User: How does a nanobody grip a surface that mixes acidic side chains, exposed strand backbone and hydrophobic groups? My target is a DUF6287 domain-containing protein from Streptococcus.

Target: MNIEEILAGDFSSIAGTWENDYEERLVFDDKGLVSETYQVTLTTALAEGGFLSTQFEPIRALVGGALIRFIPSGIDASNPDTQDRSKHFKDRIWLSQSNGDLAFAREFYYKID

Starting nanobody: EVQLVESGGGLVQPGGSLRLSCAASGFTLSSYVMSWVRQAPGKGLEWIGRILRRGDTRYNPSLKSLVTISRDNSKNTLYLQMNSLRAEDTATYYCARHEDSAVLHLLSPLNGIDYWGQGTTVTVSS

Structure prediction before any mutation:
């Protein structure tokens, strides 16, 4: 996972299929999220703490959306109010509706291919 | 070509039971998360429940006691069993496929649907 490449619009380092414990998937190619209904946009992208945060939003501007975080292996995404309970030795992706708690380990996406 | 065709709708008396079918073609059902959704006359869409790729089910809490979702992978067919039907269960019932890039636990359970069936109508009336 290469945060600088993603910031530049190159998603090649994360291309493939990612899955969480709920059987939810995110599919990326070199150009971004592969979806008929959602997109990952970089207009609000923020790289801090060694990981990238940006928007996961509807393509057609319908209600609904989330913050998406691209967290490289070896990065601890914990903050003072919560603990990152994911597998820190892996690249992982996490979505939330706020800049909030990382407590739910089952929500993290790991590459399955 | 992906197709979803619902069947088994019709007129049923209050307290009755009905099983709806959704025949899928152009894809393998067990490779996708599938939902049942209904729309009562003059109302919005209501999510009923879903079946995961591994076969686990999730339900709308308000409908959980009335419905059961199952599938037969050998027939590539999804089922909705409804029991103890009431007048308020009168609706058009749809099966729906979620695309692979779908986030269901944070967002509306109707998000990420890429294919809808044409619907089958259930009328609960005495």
């Amino acid at each position: 996972m290469n945060i600088e490449e993603i910031l530049a619009g190159d998603f090649s380092s994360i291309a493939g299929t990612w899955e969480n414990d709920y059987e939810e998937r995110l599919v990326f190619d070199d150009k971004g999220l592969v979806s008929e209904t959602y997109q990952v946009t970089l207009t609000t992208a923020l790289a801090e703490g060694g990981f990238l945060s940006t928007q996961f939003e509807p393509i057609r501007a319908l209600v609904g959306g989330a913050l998406i975080r691209f967290i490289p292996s070896g990065i601890d995404a914990s903050n003072p109010d919560t603990q990152d309970r994911s597998k820190h030795f892996k690249d992982r992706i996490w979505l939330s509706q706020s800049n909030g708690d990382l407590a739910f380990a089952r929500e993290f996406y790991y590459k399955i291919d | 070509e992906v197709q979803l065709v619902e069947s088994g709708g019709g007129l049923v008396q209050p307290g009755g039971s009905l099983r709806l079918s959704c025949a899928a073609s152009g894809f393998t059902l067990s490779s996708y998360v599938m939902s049942w959704v209904r729309q009562a006359p003059g109302k919005g869409l209501e999510w009923i429940g879903r079946i995961l790729r591994r076969g686990d089910t999730r339900y709308n809490p308000s409908l959980k006691s009335l419905v059961t979702i199952s599938r037969d992978n050998s027939k590539n067919t999804l089922y909705l069993q409804m029991n103890s039907l009431r007048a308020e269960d009168t609706a058009t019932y749809y099966c729906a496929r979620h695309e692979d890039s779908a986030v269901l636990h944070l967002l509306s359970p109707l998000n990420g649907i890429d294919y809808w069936g044409q619907g089958t109508t259930v009328t609960v009336s005495s």

Advisor: It has to satisfy the polar groups it strips of water while fitting against the nonpolar ones. Numbering each chain sequentially, the starting binder's CDR2 loop meets target Glu19, Glu23 and Arg25. Its CDR3 runs along target residues 22 to 27 and 34 to 38 and reaches Phe56 and Leu95. All structures and binding changes here are computed predictions, not observations.

User: Would the binder's Glu99→Lys variant be a stronger or a weaker candidate?

Advisor: Weaker, the prediction suggests. In CDR3, Glu99 hydrogen-bonds to target Ser35 and Thr37 and to the backbone of Glu36 and Thr37. The variant has no reliable placement, but lysine cannot accept hydrogen bonds as a carboxylate does, which probably explains the loss.

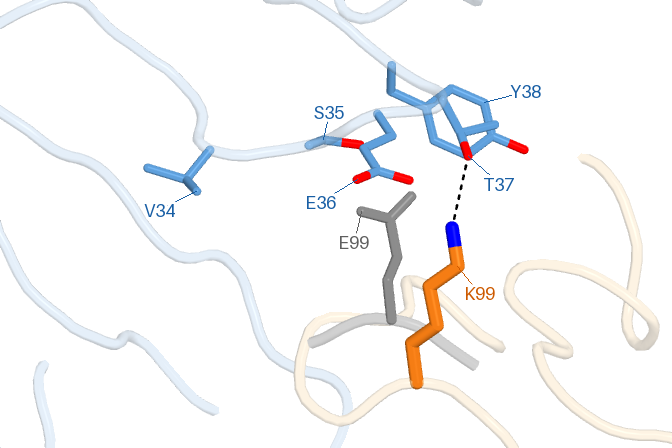
Glu99→Lys beside target Ser35, Glu36 and Thr37, with the old side chain gray, the new one orange and target residues blue. In every panel, a dashed line is a polar contact in that particular model; a bond that most other predictions lack is treated as absent in the text.

User: How does Gly112→Gln bind compared with the running best?

Advisor: About equally, by prediction, so the starting design stays. This CDR3 glycine only grazes target Thr37 and Tyr38, so there may be little to lose. Where the glutamine would sit is uncertain.

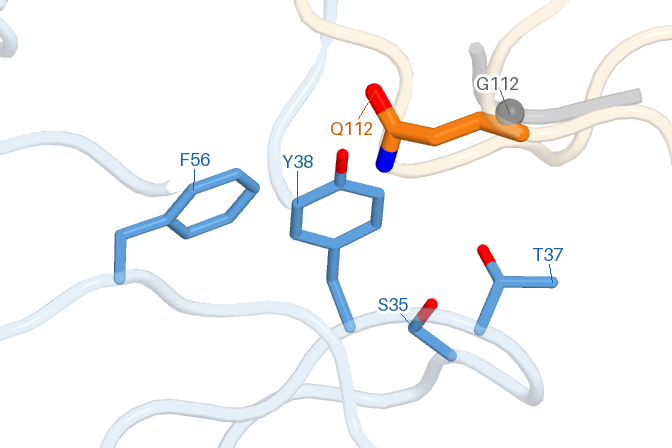
Gly112→Gln near target Thr37 and Tyr38.

User: Does Leu106→Met tighten or loosen the complex?

Advisor: It loosens the modelled complex. Leu106 of CDR3 rests against target Leu95, Ser96 and Gln97. Methionine is also hydrophobic, but unbranched and more flexible, so it may fill that space less well. No dependable structure confirms this.

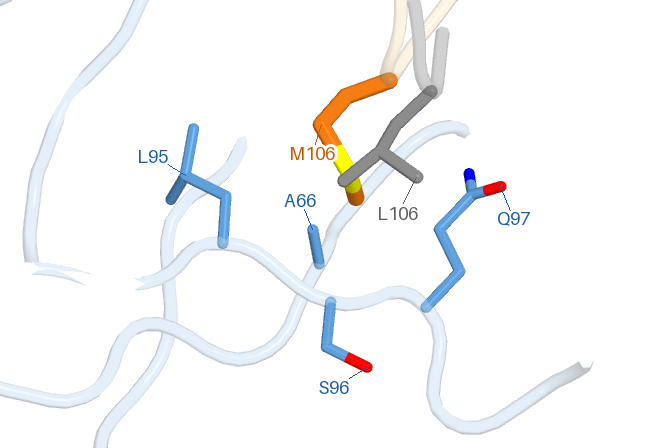
Leu106→Met beside target Leu95, Ser96 and Gln97.

User: True or false: Arg53→Gln + Ser101→Phe would impair recognition?

Advisor: True, as predicted. Arg53 in CDR2 hydrogen-bonds with target Glu23 and lies against Arg25, while Ser101 in CDR3 bonds to the backbone of target Val27 and Val34. Phenylalanine lacks the hydroxyl for those bonds, but the new geometry is unresolved and either mutation could be responsible.

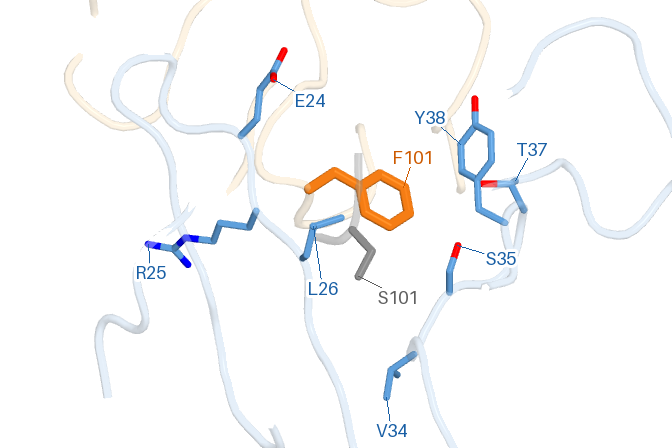
Ser101→Phe, overlaid on the earlier pose, near target Arg25, Leu26 and Val34.

User: Does Ser101→Asp gain or lose affinity?

Advisor: It loses predicted affinity. Serine's small hydroxyl can both donate and accept hydrogen bonds at the target backbone. Aspartate only accepts, and its charge is costly to bury. That is a plausible cause, though the variant cannot be placed with confidence.

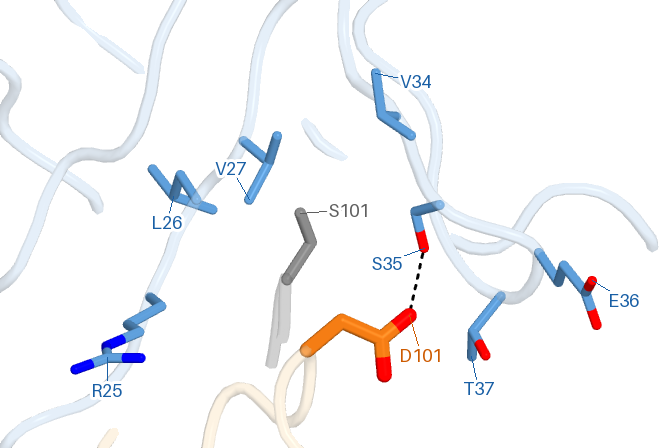
Ser101→Asp beside target Val27, Val34 and Ser35.

User: What affinity change is expected for Arg53→Gly + Gly112→Lys?

Advisor: A decrease is expected. Glycine removes the side chain that meets target Glu23 and Arg25, and lysine adds bulk and charge near target Thr37 and Tyr38. Their effects cannot be separated, and the resulting contacts are unclear.

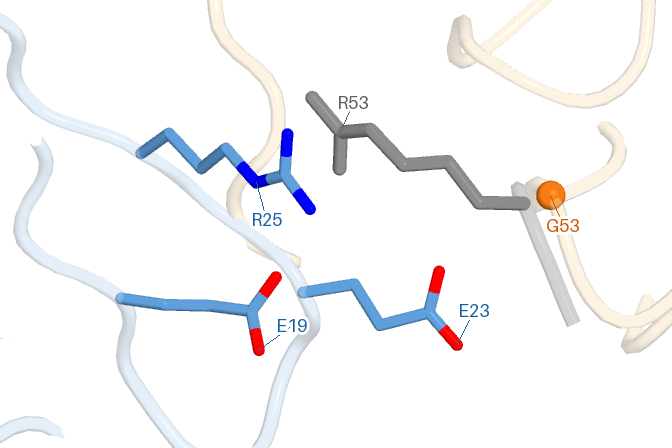
Arg53→Gly, overlaid on the earlier pose, near target Glu19, Glu23 and Arg25.

User: Is Asp100→Tyr + Leu106→Val a stronger or a weaker candidate?

Advisor: Weaker, according to the model, which offers no trustworthy pose. Asp100 in CDR3 only brushes target Arg25 and Val27, whereas binder Leu106 is well packed. The shorter valine may fall short of target Leu95 and Gln97, though the tyrosine could also contribute.

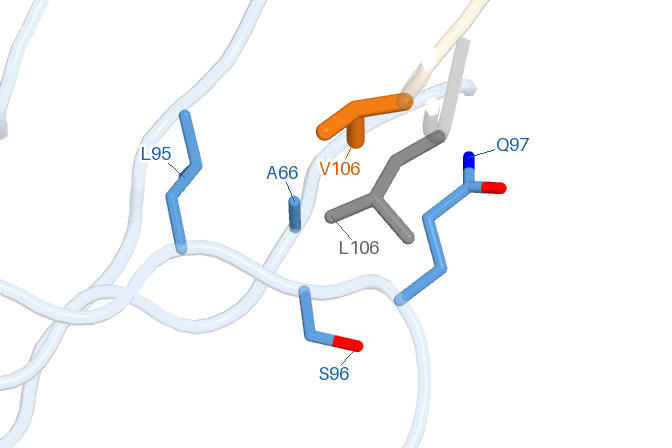
Leu106→Val near target Ala66, Leu95 and Gln97.

User: How does Arg53→Asp + His105→Glu compare with the running best?

Advisor: It is predicted to bind more weakly. His105 in CDR3 hydrogen-bonds to target Glu24 and touches target Tyr22 and Glu107, while binder Arg53 adjoins target Glu23. Both mutations bring acids toward acids, so repulsion is a reasonable inference, although the arrangement is uncertain.

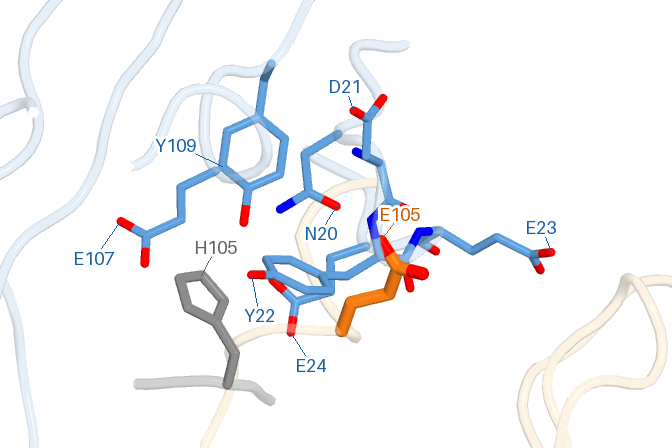
His105→Glu, overlaid on the earlier pose, near target Tyr22, Glu24 and Glu107.

User: Does Arg53→Trp tighten or loosen the complex?

Advisor: It loosens the computed complex, so the start remains the running best. Tryptophan removes a positive charge beside target Arg25, but also gives up arginine's hydrogen bond to the target's Glu23 backbone. Its double ring may fit poorly; there is no firm structure to check.

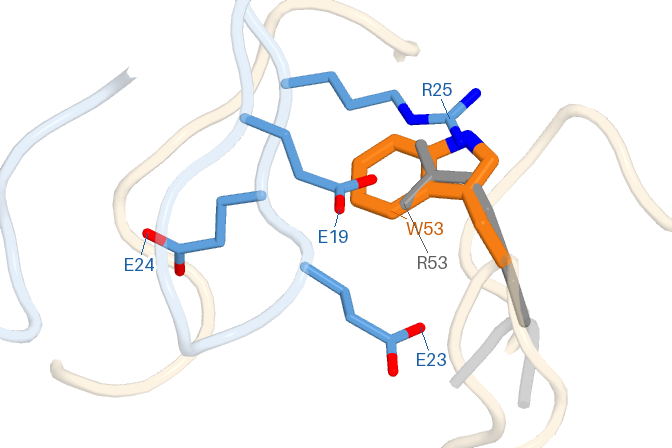
Arg53→Trp near target Glu23, Glu24 and Arg25.

User: True or false: Arg53→Phe would impair recognition?

Advisor: False; predicted recognition improves, and this becomes the running best. Phe53 keeps its backbone hydrogen bond to target Glu23 and lies against both Glu23 and Arg25. Elsewhere, binder His105 loses contact with target Tyr22 and Glu107. A single neutral ring probably supplies packing without arginine's repulsion of target Arg25. Since tryptophan fares worse, removing the charge is evidently not enough.

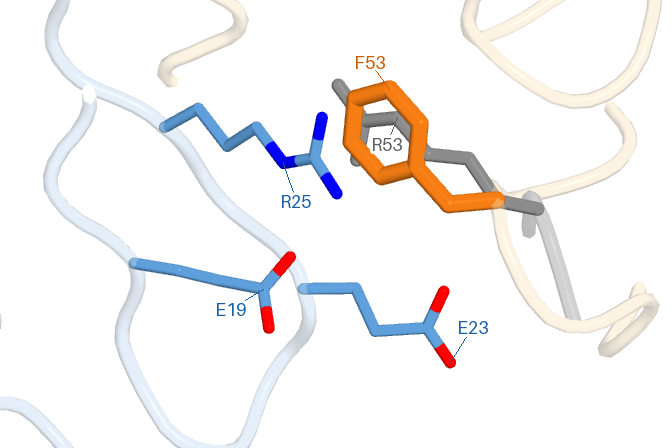
Arg53→Phe beside target Glu19, Glu23 and Arg25.

User: Does Leu52→Thr gain or lose affinity?

Advisor: It gains predicted affinity and is carried forward. Leu52 in CDR2 simply leans on target Glu23; threonine keeps that contact and adds a hydrogen bond. A polar donor seems to suit this acid better, even though the backbone bond between binder Ala102 and target Arg25 drops out.

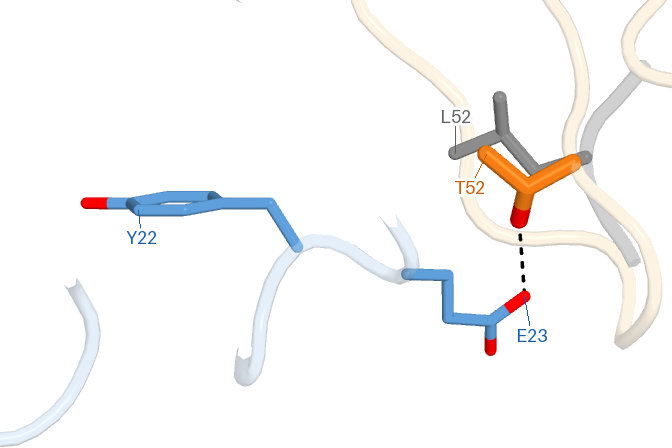
Leu52→Thr beside target Tyr22 and Glu23.

User: What affinity change is expected for Phe53→Tyr + Leu104→Phe?

Advisor: A predicted increase, so both are kept. Tyr53 lies against target Glu23 and Arg25, though without the earlier backbone bond to Glu23. In CDR3, Leu104 scarcely reaches target Glu24 in the running best, whereas Phe104 packs against it and bonds to it through its own backbone. Binder Ala102 also regains its bond to target Arg25. The added packing may help, but neither mutation can be credited alone.

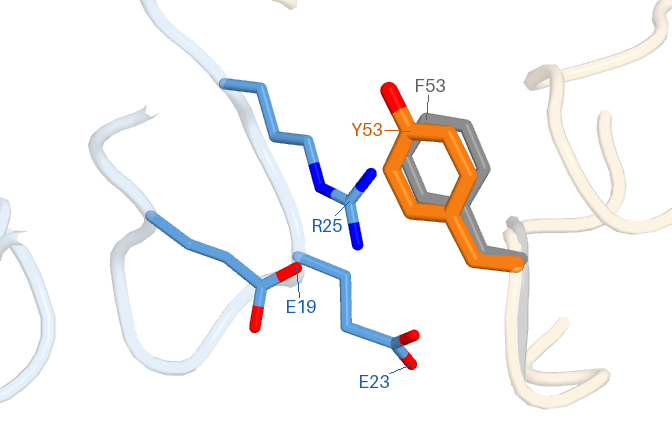
Phe53→Tyr beside target Glu19, Glu23 and Arg25.

User: How does Asp56→Arg + Ser101→Leu bind compared with the running best?

Advisor: More weakly, in the prediction. In CDR2, Asp56 sits near the like charge of target Glu23, while Arg56 bonds to the backbone of target Asp21 and touches Tyr22. Leu101 trades serine's bonds to the target backbone for packing against Arg25 and Val27. The binder shifts, and its Glu99 loses hydrogen bonds to target Ser35 and Glu36. The new contacts apparently fail to repay that disrupted polar network.

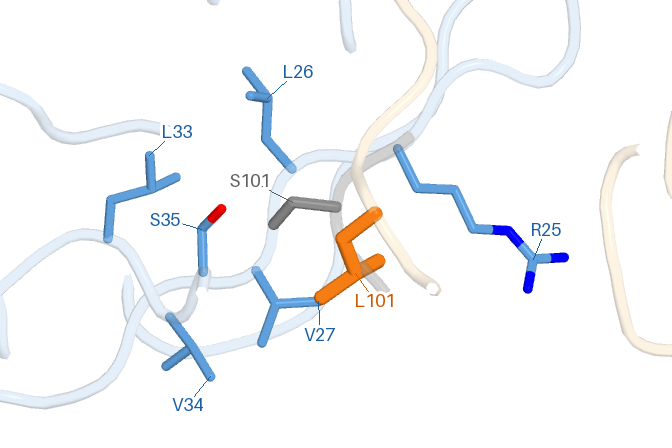
Ser101→Leu near target Arg25, Val27 and Val34.

User: Does Ala102→Arg tighten or loosen the complex?

Advisor: It loosens the modelled complex greatly. Either residue at this CDR3 position makes the same backbone-to-backbone hydrogen bond with target Arg25, so the contacts do not explain the drop. A long, positive side chain near another arginine may be unfavorable, but that is conjecture.

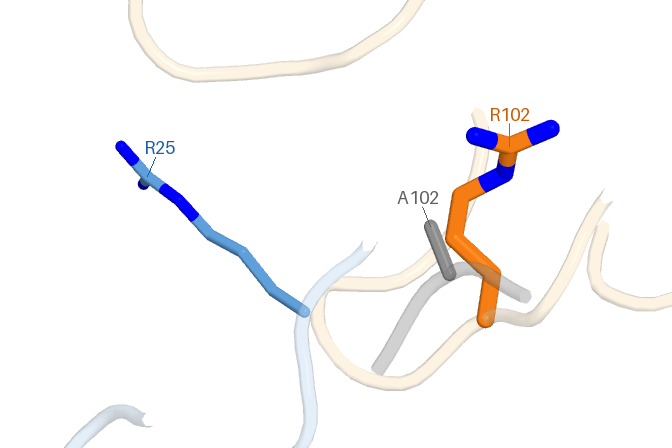
Ala102→Arg beside target Arg25.

User: True or false: Leu107→His would impair recognition?

Advisor: True, and the predicted loss is large. Binder Leu107, in CDR3, nestles against target Tyr38 and Phe56. Histidine's position is unresolved, but its polar ring is probably a poor substitute on this hydrophobic patch.

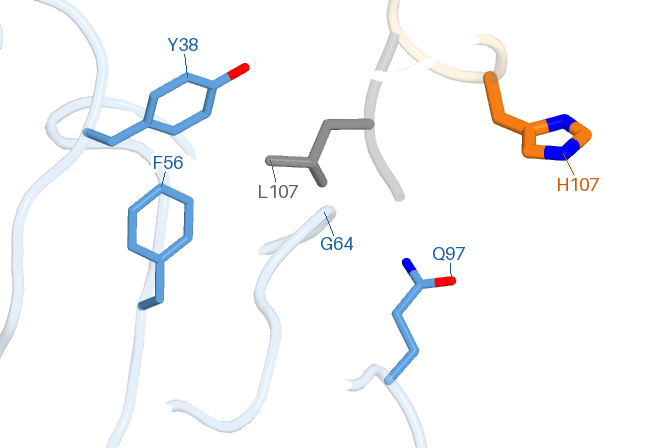
Leu107→His, overlaid on the earlier pose, near target Tyr38 and Phe56.

User: Does Glu99→Asn + Ser108→Ile gain or lose affinity?

Advisor: It loses a great deal of predicted affinity, with no clear binding pose. Asparagine is shorter than glutamate and neutral, so it may not sustain the bonds to target Ser35, Glu36 and Thr37. Ser108 in CDR3 has only marginal contact with target Tyr38. Losing Glu99 is the likelier cause, given the lysine variant, but isoleucine may share the blame.

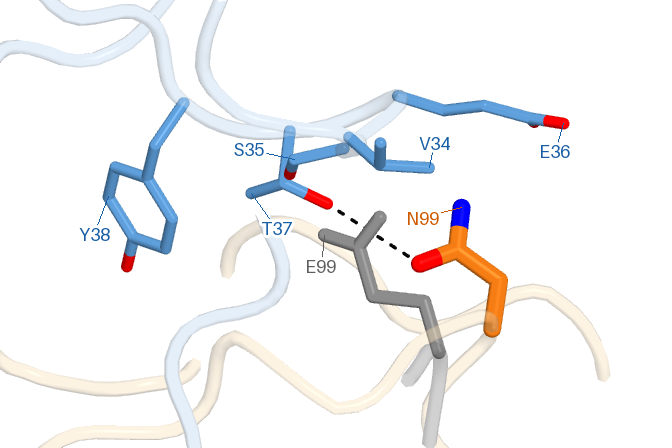
Glu99→Asn beside target Ser35, Glu36 and Thr37.

User: What affinity change is expected for Thr52→Lys + Asp56→Asn?

Advisor: An increase is expected, and both join the running best. Lys52 still rests on target Glu23, but exchanges threonine's hydrogen bond for one to the backbone of target Tyr22. Asn56 replaces a negative charge near target Glu23 with a hydrogen bond to it. Together they plausibly complement this acidic region better, though their individual shares are unknown.

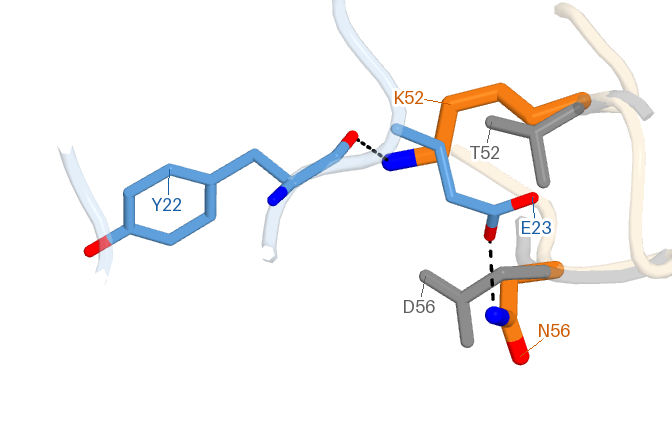
Thr52→Lys + Asp56→Asn beside target Tyr22 and Glu23.

User: Would Leu107→Trp be a stronger or a weaker candidate?

Advisor: Stronger, by prediction, and it is kept. In the running best, Leu107 packs against only target Tyr38. Tryptophan spreads across target Tyr38, Phe56, Pro58, Gly65 and Ala66, and binder His105 gains a hydrogen bond to the backbone of target Leu95. Considering the histidine result, a broad nonpolar surface seems to matter more than merely having a ring.

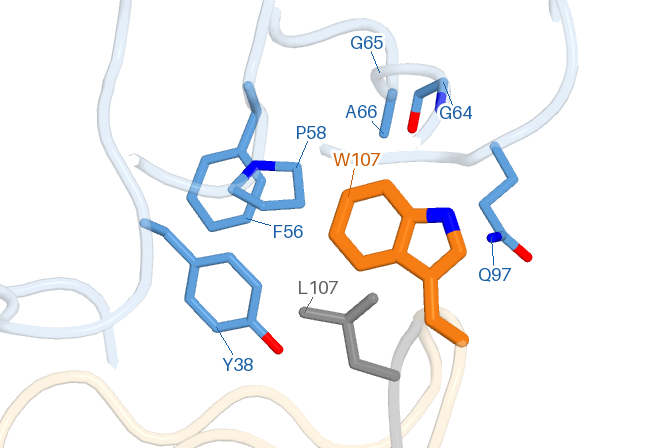
Leu107→Trp among target Tyr38, Phe56, Pro58, Gly65 and Ala66.

User: Which design is best overall, and what does this target want from a binder?

Advisor: The best carries Leu52→Lys + Arg53→Tyr + Asp56→Asn + Leu104→Phe + Leu107→Trp. It is predicted to bind far better than the start, with a confidently modelled interface.

Its sequence: EVQLVESGGGLVQPGGSLRLSCAASGFTLSSYVMSWVRQAPGKGLEWIGRIKYRGNTRYNPSLKSLVTISRDNSKNTLYLQMNSLRAEDTATYYCARHEDSAVFHLWSPLNGIDYWGQGTTVTVSS

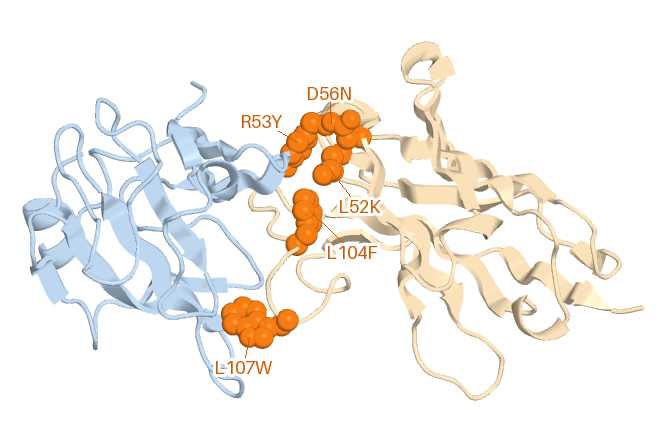
The whole final complex, with the target pale blue, the binder pale orange and side chains that differ from the start as orange spheres.

In CDR2, the predictions favor hydrogen-bond donors around target Tyr22 and Glu23, as the binder's Lys52 and Asn56 together provide. Binder position 53 suits a single aromatic ring against target Glu23 and Arg25. Binder Arg54 forms salt bridges with target Glu19 and Glu23, although no variant tests it.

In CDR3, they favor keeping the carboxylate of Glu99 for the target's Ser35 to Thr37 loop, the small Ser101 and Ala102 along the target backbone, and Phe104 and His105 at target Glu24, though the evidence for those two comes from paired mutations. Hydrophobic packing is best served by leucine at binder position 106 and tryptophan at 107, the latter covering target Tyr38 and Phe56.

On the binder, the predictions argue against replacing Glu99, against acid or bulk at 101, and against tryptophan at 53, arginine at 102, methionine at 106 or histidine at 107. They also suggest keeping acids away from target Glu23 and Glu24. Overall, they favor adding bulk where the target offers a surface to pack against, and staying small where the binder follows its backbone.